# Side-chain choices for a minibinder against lumazine synthase

A phenylalanine projects from a helix of the target, bacterial 6,7-dimethyl-8-ribityllumazine synthase, and both helices of a 64-residue minibinder gather around its ring.

Target sequence: MRGYRAGVASGDQRGGRPPAGAGAGLRVGIVRATWNPEIVDRLAAGARRGLDELGVAETTEVTVPGCFEIPFAAQVLAHSGQVNAIVVIGAVIRGETTHYELVSEGAAHGVMAVQLETGIPVGLGLVTVENTEQATARSEGAGGHNVGEDAAYVAVSMALLARDFPAG

Starting binder sequence: SDDDEDLTPEEREQKQKEAQVMAMIEEVYKPAMKEALKTNDVEEKESIIDEFAEQVDILLSLLQ

Structure prediction before any mutation:
């Protein structure tokens, strides 16, 4: 394994996160919903910040109307041969999203199915919360907590794992 | 416990309706995905995604 190995000095490496620049050469897709645009913009900014730090230069972005369409677009992108990983970005807020449980469960389950069927890892930047305050707390700027940023790191970590242990 | 036996008749009916709508969404998903994967034209893929989104909106409206 190269890019986030145990040979890196301790102290600054959190287990499982690749080091800066480790994503060089990866192609990453971003699928984002348009609902809750202020929150989604913050999550997407976090995802791009993480990808930039990881050195990912090639990104493909697809926008969909709502979170139910995220798995569909992710599956199309996964089958395209254009990406090694995908980050999905969306916000489902109870009280502002009708059918909250159905949408949040459908989106999350659908994304899991895409990973299993295609082998393309997907970082889950989907915020499912009770209100906008909780969504804002999970979509902070640099140095704060951002679920989109976390999803970018997860997507790249999983893509690097897949390169190190190819199916054969 | 919080199994289906503890739901009111209204809650049970709503959950059944949600399951039916999800099944209908899956039945729209499958042929739409098959069509999206047949083409290499990005604009055609995007059009199919938009049509799928419209069908999802219609099906979700059954829960209104």
């Amino acid at each position: 394994m190269r890019g986030y190995r145990a040979g890196v000095a301790s102290g600054d490496q959190r287990g499982g996160r690749p080091p800066a620049g480790a994503g060089a050469g990866l192609r990453v897709g971003i699928v984002r919903a348009t609902w809750n645009p202020e929150i989604v913009d913050r999550l997407a900014a976090g995802a791009r910040r993480g990808l930039d730090e990881l050195g990912v230069a090639e990104t493909t972005e697809v926008t969909v109307p709502g979170c139910f369409e995220i798995p569909f677009a992710a599956q199309v992108l996964a089958h395209s041969g254009q990406v090694n990983a995908i980050v999905v970005i969306g916000a489902v807020i109870r009280g502002e999203t009708t059918h909250y449980e159905l949408v949040s469960e459908g989106a999350a389950h659908g994304v899991m199915a895409v990973q299993l069927e295609t082998g393309i890892p997907v970082g889950l930047g989907l915020v499912t919360v009770e209100n906008t305050e909780q969504a804002t707390a999970r979509s902070e700027g640099a140095g704060g907590h951002n679920v989109g940023e976390d999803a970018a790191y997860v997507a790249v970590s999983m893509a690097l794992l897949a390169r190190d242990f190819p199916a054969g | 416990s919080d199994d289906d036996e503890d739901l009111t008749p209204e809650e049970r009916e709503q959950k059944q309706k949600e399951a039916q709508v999800m099944a209908m969404i899956e039945e729209v998903y499958k042929p739409a995905m098959k069509e999206a994967l047949k083409t290499n034209d990005v604009e055609e893929k995007e059009s199919i995604i938009d049509e799928f989104a419209e069908q999802v909106d219609i099906l979700l409206s059954l829960l209104q």

That residue is the target's Phe72, flanked by Phe68, His99 and Leu102 toward one end of the site and Val76 and His79 toward the other. All structures here, and the effect of every substitution, come from computational prediction rather than measurement. Each candidate is built from, and compared with, the best design so far, called the incumbent.

## A32L

Ala32, on the binder's first helix, touches the target's Phe72. What happens when A32L enlarges it?

Predicted binding is improved, and this candidate becomes the incumbent. Leu32 still meets Phe72, and its larger hydrocarbon side chain probably covers the ring better. The gain comes even though binder Ala36 stops packing against Phe72, and binder Leu60 against the target's His99.

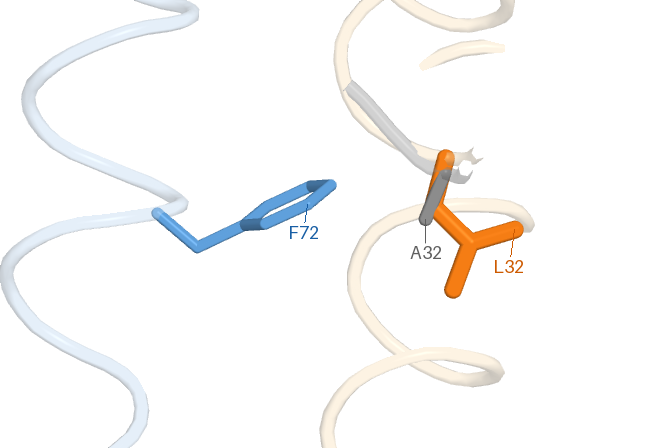
A32L beside target Phe72, with the old side chain in gray, the new one in orange and the target in blue. In every panel, a dashed line is a polar contact in that particular model; only those that persist from model to model count as bonds in the text.

## I49M and A53Y

On the binder's second helix, Ile49 rests against target Phe72, Ala73 and Val76, while Ala53 meets target Pro65 and Glu69. How do I49M and A53Y fare together?

They greatly reduce predicted binding, and the incumbent stays. No reliable bound arrangement emerges, so the new contacts are unknown. Tyrosine may be too large for alanine's space, but the methionine could also be responsible.

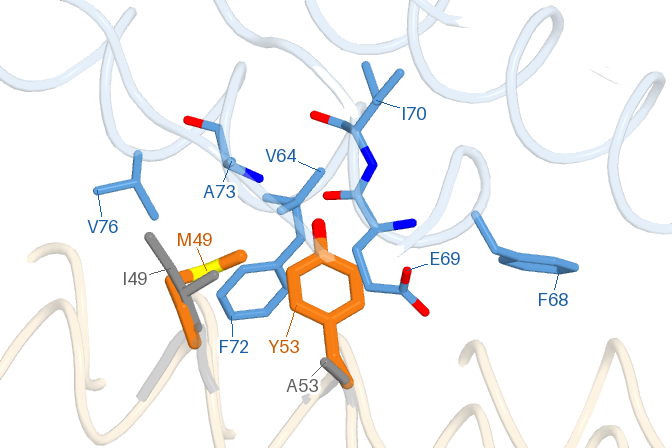
I49M and A53Y overlaid on the incumbent's pose, with target residues including Glu69, Phe72, Ala73 and Val76.

## A53G and V56A

Binder Ala53 lies against target Pro65 and Glu69, and binder Val56 against target Phe68. What follows when A53G and V56A trim both?

Predicted binding is sharply reduced, and neither substitution is kept. The binder cannot be placed with confidence. Both changes remove nonpolar surface, and glycine also tends to loosen helices, so either could contribute.

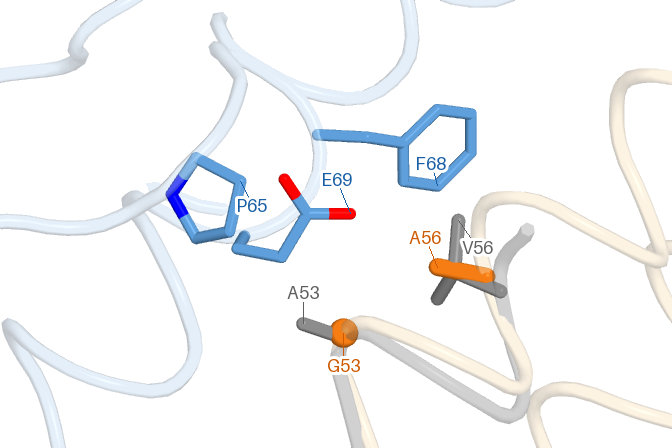
A53G and V56A superimposed on the incumbent's pose, near target Pro65, Phe68 and Glu69.

## V56A

What does V56A do alone, shortening the binder valine that touches target Phe68 while leaving Ala53 intact?

It too brings a large reduction in predicted binding, so Val56 remains. The modelled complex is uncertain, but a plausible reading is that alanine cannot reach Phe68 as valine does. This substitution is enough to cause a large loss without the glycine.

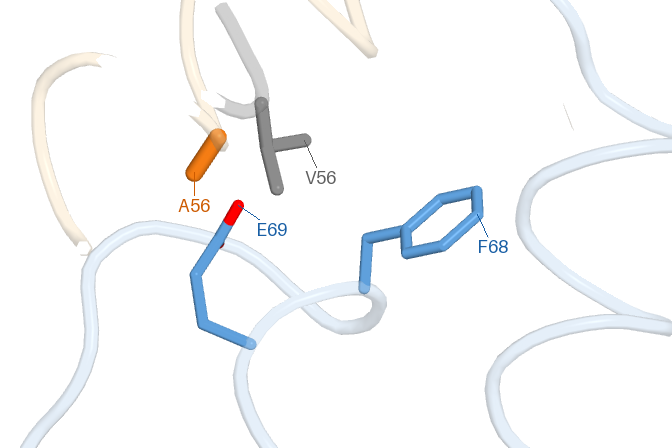
V56A laid over the incumbent's pose, beside target Phe68 and Glu69.

## Y29L

The binder's Tyr29 packs against target Phe72 and Gln75 and forms a hydrogen bond with Gln75. How does Y29L, an exchange of aromatic for aliphatic, compare?

Predicted binding is strongly reduced, and the incumbent stands. No dependable pose is found. In this setting leucine apparently cannot supply what tyrosine does, though the result does not separate side-chain shape from hydrogen bonding.

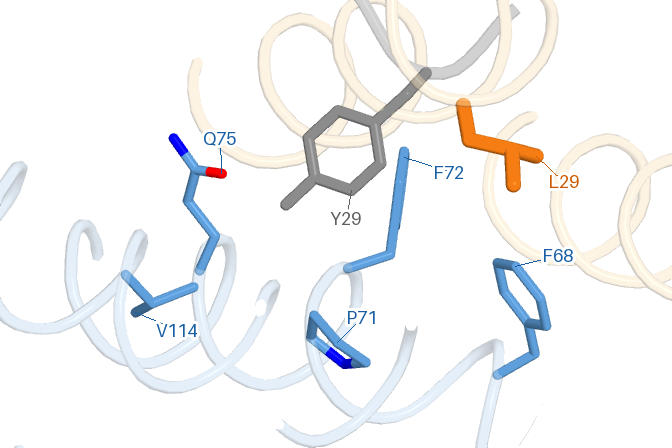
Y29L overlaid on the incumbent's pose, with target residues including Phe68, Phe72 and Gln75.

## E18Q and A53Q

Binder Glu18 has no consistent target contact, whereas Ala53 sits against target Pro65 and Glu69. What comes of placing glutamine at both, through E18Q and A53Q?

The pair reduces predicted binding by a wide margin and is dropped. With no trustworthy complex to inspect, crowding at position 53 is only a suspicion. Removing the charge at position 18 may matter as well.

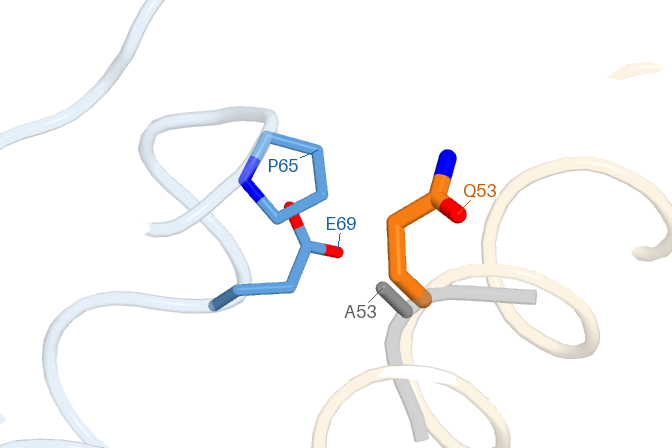
A53Q beside target Pro65 and Glu69.

## I48L

Ile48 is among the binder residues surrounding target Phe72. What is the effect of I48L, which keeps the same atoms but moves the branch point?

Predicted binding is greatly reduced, so Ile48 stays. The candidate has no well-defined position on the target. Since the two residues are similarly hydrophobic, the likely issue is shape, either against Phe72 or between the binder's own helices.

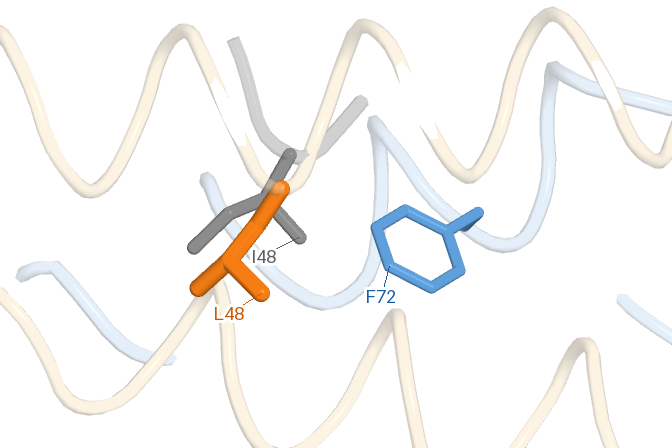
I48L superimposed on the incumbent's pose, next to target Phe72.

## I48V and L63Y

Binder Ile48 contacts target Phe72, and Leu63, near the binder's end, contacts target His99. How does a candidate carrying I48V and L63Y perform?

Its predicted binding is much reduced, and it is set aside without a credible pose. Valine keeps isoleucine's branch point but loses a carbon, which might leave a gap beside Phe72. That possibility cannot be separated from the effect of the bulkier Tyr63.

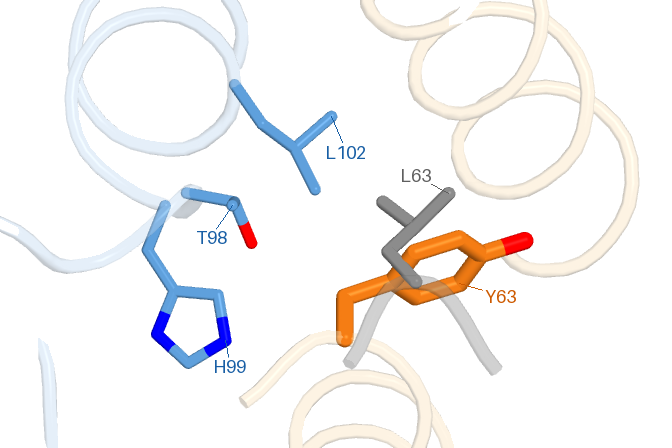
L63Y with target Thr98, His99 and Leu102.

## L60Q

In the incumbent, the backbone of Leu60 forms a hydrogen bond with target His99. What happens when L60Q makes the side chain polar?

A steep reduction in predicted binding follows, and the incumbent holds. The binder's placement becomes uncertain. Glutamine offers the same backbone groups, which suggests that a nonpolar side chain matters here, perhaps because target Phe68 and Leu102 are nearby.

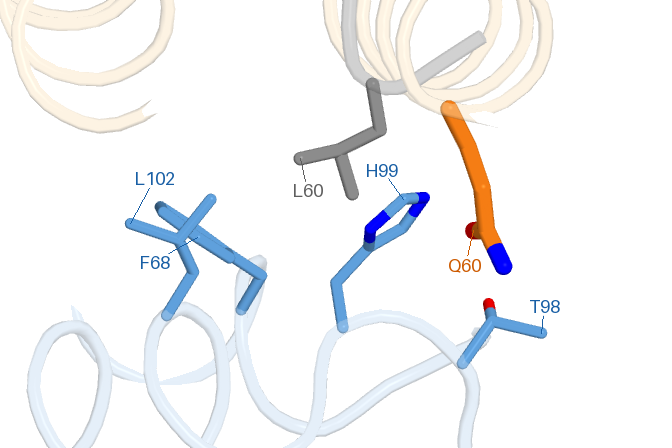
L60Q laid over the incumbent's pose, among target Phe68, Thr98, His99 and Leu102.

## Y29W and L63E

Binder Tyr29 engages target Phe72 and Gln75, and binder Leu63 leans on target His99. What results from the larger ring of Y29W combined with the negative charge of L63E?

Predicted binding is heavily reduced, and neither change carries forward. No convincing complex is modelled. Tryptophan might fit poorly, or glutamate might forfeit nonpolar packing against His99, and this pairing cannot distinguish the two.

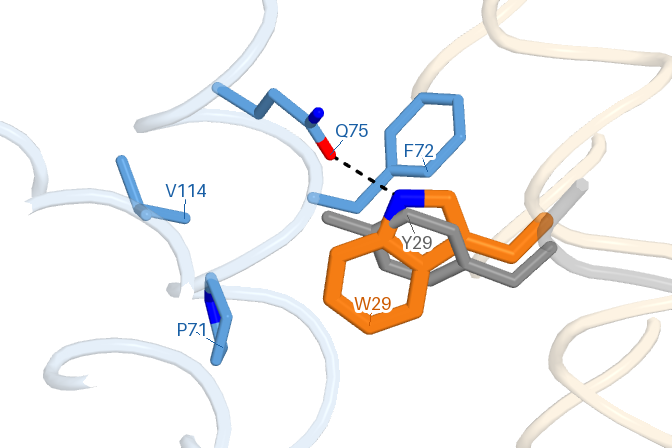
Y29W near target Pro71, Phe72, Gln75 and Val114.

## K45I

The binder's Lys45 lies against target Val76. How does K45I, which replaces a flexible, charged side chain with a branched hydrocarbon, affect the design?

Predicted binding is greatly improved, and K45I joins A32L in the incumbent. Ile45 keeps the Val76 contact and is probably a better partner for that nonpolar surface. Elsewhere, binder Ala36 regains target Phe72, while binder Glu46 now packs against target Thr63 and hydrogen-bonds to its backbone. Some of the benefit may therefore come from how the whole binder settles.

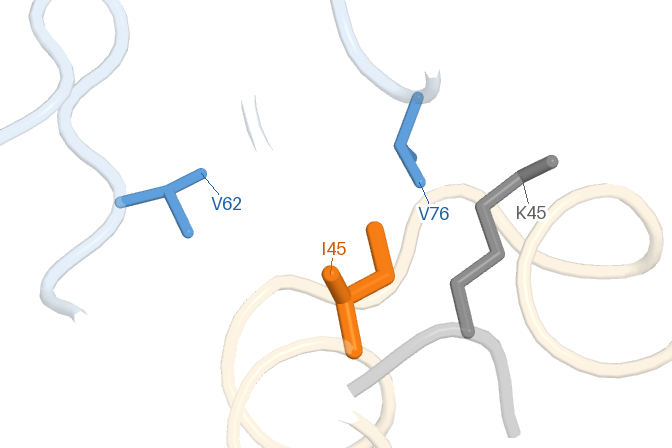
K45I beside target Val62 and Val76.

## Y29L and L63V

The incumbent's Tyr29 touches target Phe72 and hydrogen-bonds to Gln75, while its Leu63 touches target His99. What do Y29L and L63V do in this background?

They reduce predicted binding severely, leaving the incumbent in place. The pose is unresolved. The result agrees with the earlier loss from Y29L alone, although shortening residue 63 could add a cost of its own.

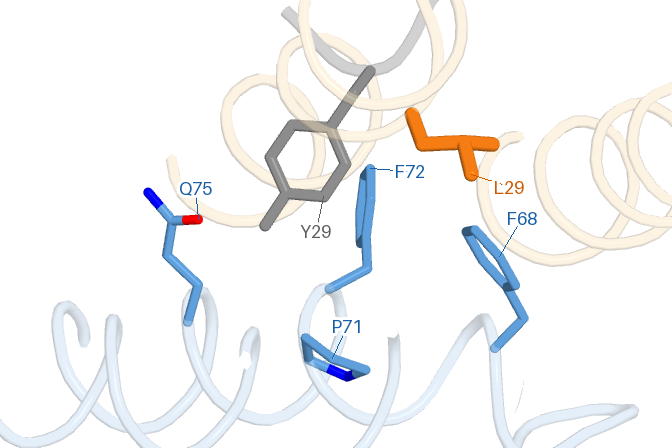
Y29L overlaid on the incumbent's pose, with target Phe68, Pro71, Phe72 and Gln75.

## Y29T and L60F

Binder Tyr29 meets target Phe72 and Gln75, and binder Leu60 now has both packing and a backbone hydrogen bond with target His99. What if Y29T removes one ring while L60F adds another?

Predicted binding is improved, and both substitutions enter the incumbent. Thr29 retains the Phe72 contact without the hydrogen bond to Gln75. Phe60 keeps both interactions with His99 and also reaches target Phe68 and Leu102, while binder Val42 picks up target Val62.

The broader packing of Phe60 is an attractive explanation, but neither change is tested alone. The pair does show that the hydrogen bond to Gln75 is dispensable in at least one modelled setting.

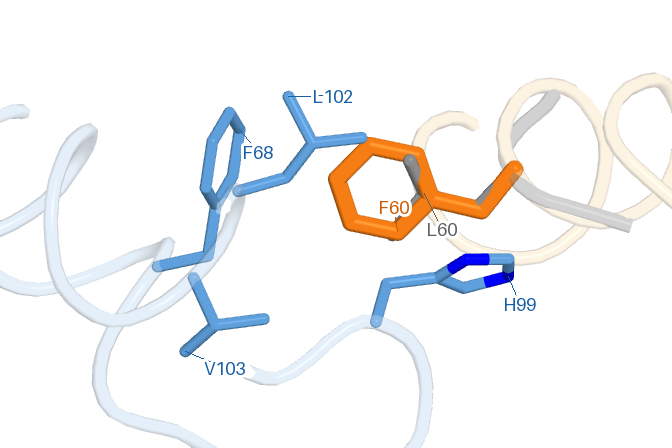
L60F among target Phe68, His99, Leu102 and Val103.

## A53V

Binder Ala53 still sits against target Pro65 and Glu69. What does the modest enlargement A53V do by itself?

It sharply reduces predicted binding, so alanine is retained. Val53 touches the same partners, but binder Ala36, Leu37 and Val42 lose target Phe72, Val76 and Val62, respectively, while binder Met22 gains target Leu102. The extra bulk may lever the binder out of position. A tight space would also fit the losses in the candidates carrying tyrosine or glutamine here.

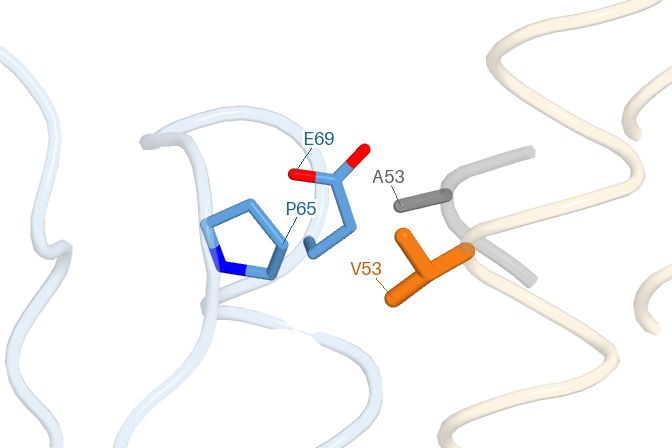
A53V next to target Pro65 and Glu69.

## E46K

The binder's Glu46 hydrogen-bonds to the backbone of Thr63, in a target strand. How does the charge reversal E46K turn out?

Predicted binding is reduced, and the substitution is not kept. Lys46 finds no lasting target partner, probably because lysine cannot accept a hydrogen bond from a backbone amide. Binder Val42 also loses target Val62 and binder Ile49 loses target Glu69, although binder Met22 gains target Leu102.

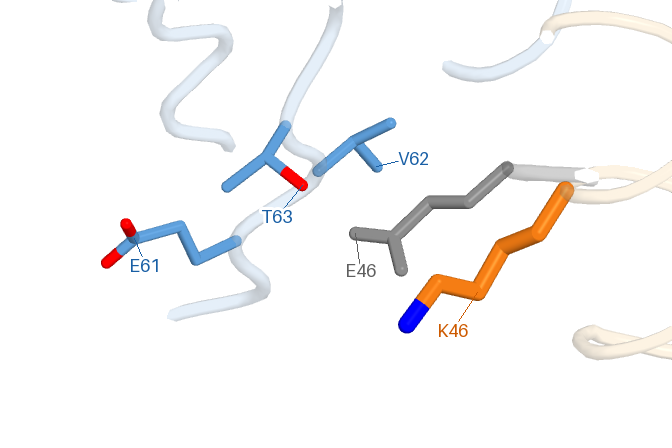
E46K alongside target Glu61, Val62 and Thr63.

## E46H

What about E46H, which puts an imidazole ring where the binder's glutamate bonds to the backbone of target Thr63?

Again predicted binding is reduced, and Glu46 stays. His46 rests against target Val62 without forming the hydrogen bond, and the contacts elsewhere shift as they do with lysine. Both replacements lose the same bond, which supports the inference that it helps secure this edge of the interface.

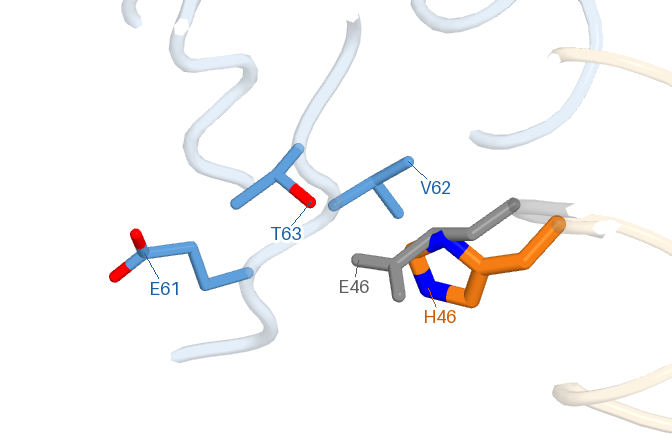
E46H with target Glu61, Val62 and Thr63.

## M22F and I49K

Binder Met22 touches target Phe68, and binder Ile49 nestles among target Val64, Glu69, Phe72 and Ala73. What is the combined effect of M22F and I49K?

Predicted binding is greatly reduced, and both are discarded. No reliable pose remains. Burying lysine's charge among mostly nonpolar neighbours is a likely cost, even with Glu69 close by, but a poor fit of Phe22 cannot be excluded.

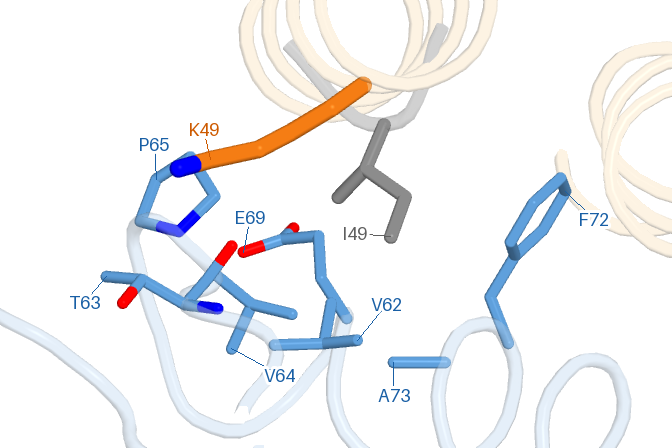
I49K superimposed on the incumbent's pose, with target residues including Val64, Glu69, Phe72 and Ala73.

## D50F

The binder's Asp50 grazes target Pro65. What does D50F bring by exchanging a small acid for an aromatic ring?

Predicted binding is essentially unchanged, and the incumbent is kept. Phe50 likewise only brushes Pro65, while binder Met22 gains target Leu102 and binder Val42 loses target Val62. The position seems too peripheral for added hydrophobic surface to pay off.

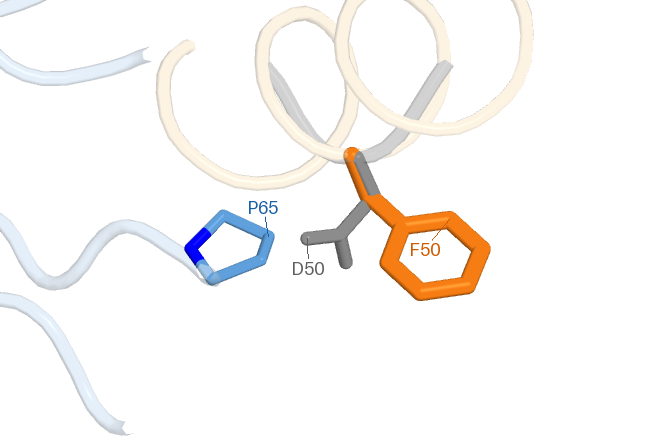
D50F near target Pro65.

## A32L, K45I, Y29T and L60F together

The best design overall carries these four substitutions. Its modelled interface is confident, and its predicted binding is greatly improved over the start.

Final binder sequence: SDDDEDLTPEEREQKQKEAQVMAMIEEVTKPLMKEALKTNDVEEIESIIDEFAEQVDILFSLLQ

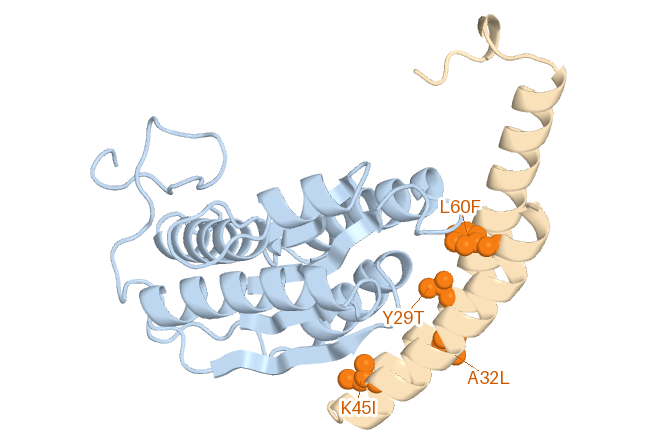
The whole final complex, with the target in pale blue, the binder in pale orange and the side chains that differ from the start as orange spheres.

## What this target wants from a binder

The predictions favor a closely fitted nonpolar surface around target Phe72, supplied by binder Thr29, Leu32, Met33, Ala36, Ile48, Ile49 and Phe52. Leucine is preferred to alanine at position 32, and isoleucine to leucine at 48. Next door, target Val76 is much better matched by isoleucine than by lysine at binder position 45.

Target Phe68 is covered by binder Met22, Ile25, Val56 and Phe60, the last also reaching target His99 and Leu102. Phe60 and Thr29 are supported only as a pair. Along the target's strand, the predictions favor glutamate at binder position 46, bonded to the backbone of Thr63. Against target Pro65 and Glu69, they favor a small alanine at binder position 53.

The clearest things to avoid in the binder, on these predictions, are valine at 53, alanine at 56, glutamine at 60, leucine at 29 or 48, and lysine or histidine at 46. Still larger residues at 53 and a charge at 49 are suspect, though seen only in paired substitutions. Hydrophobic side chains are expected to help where their shape fits the target, and to add little at the rim.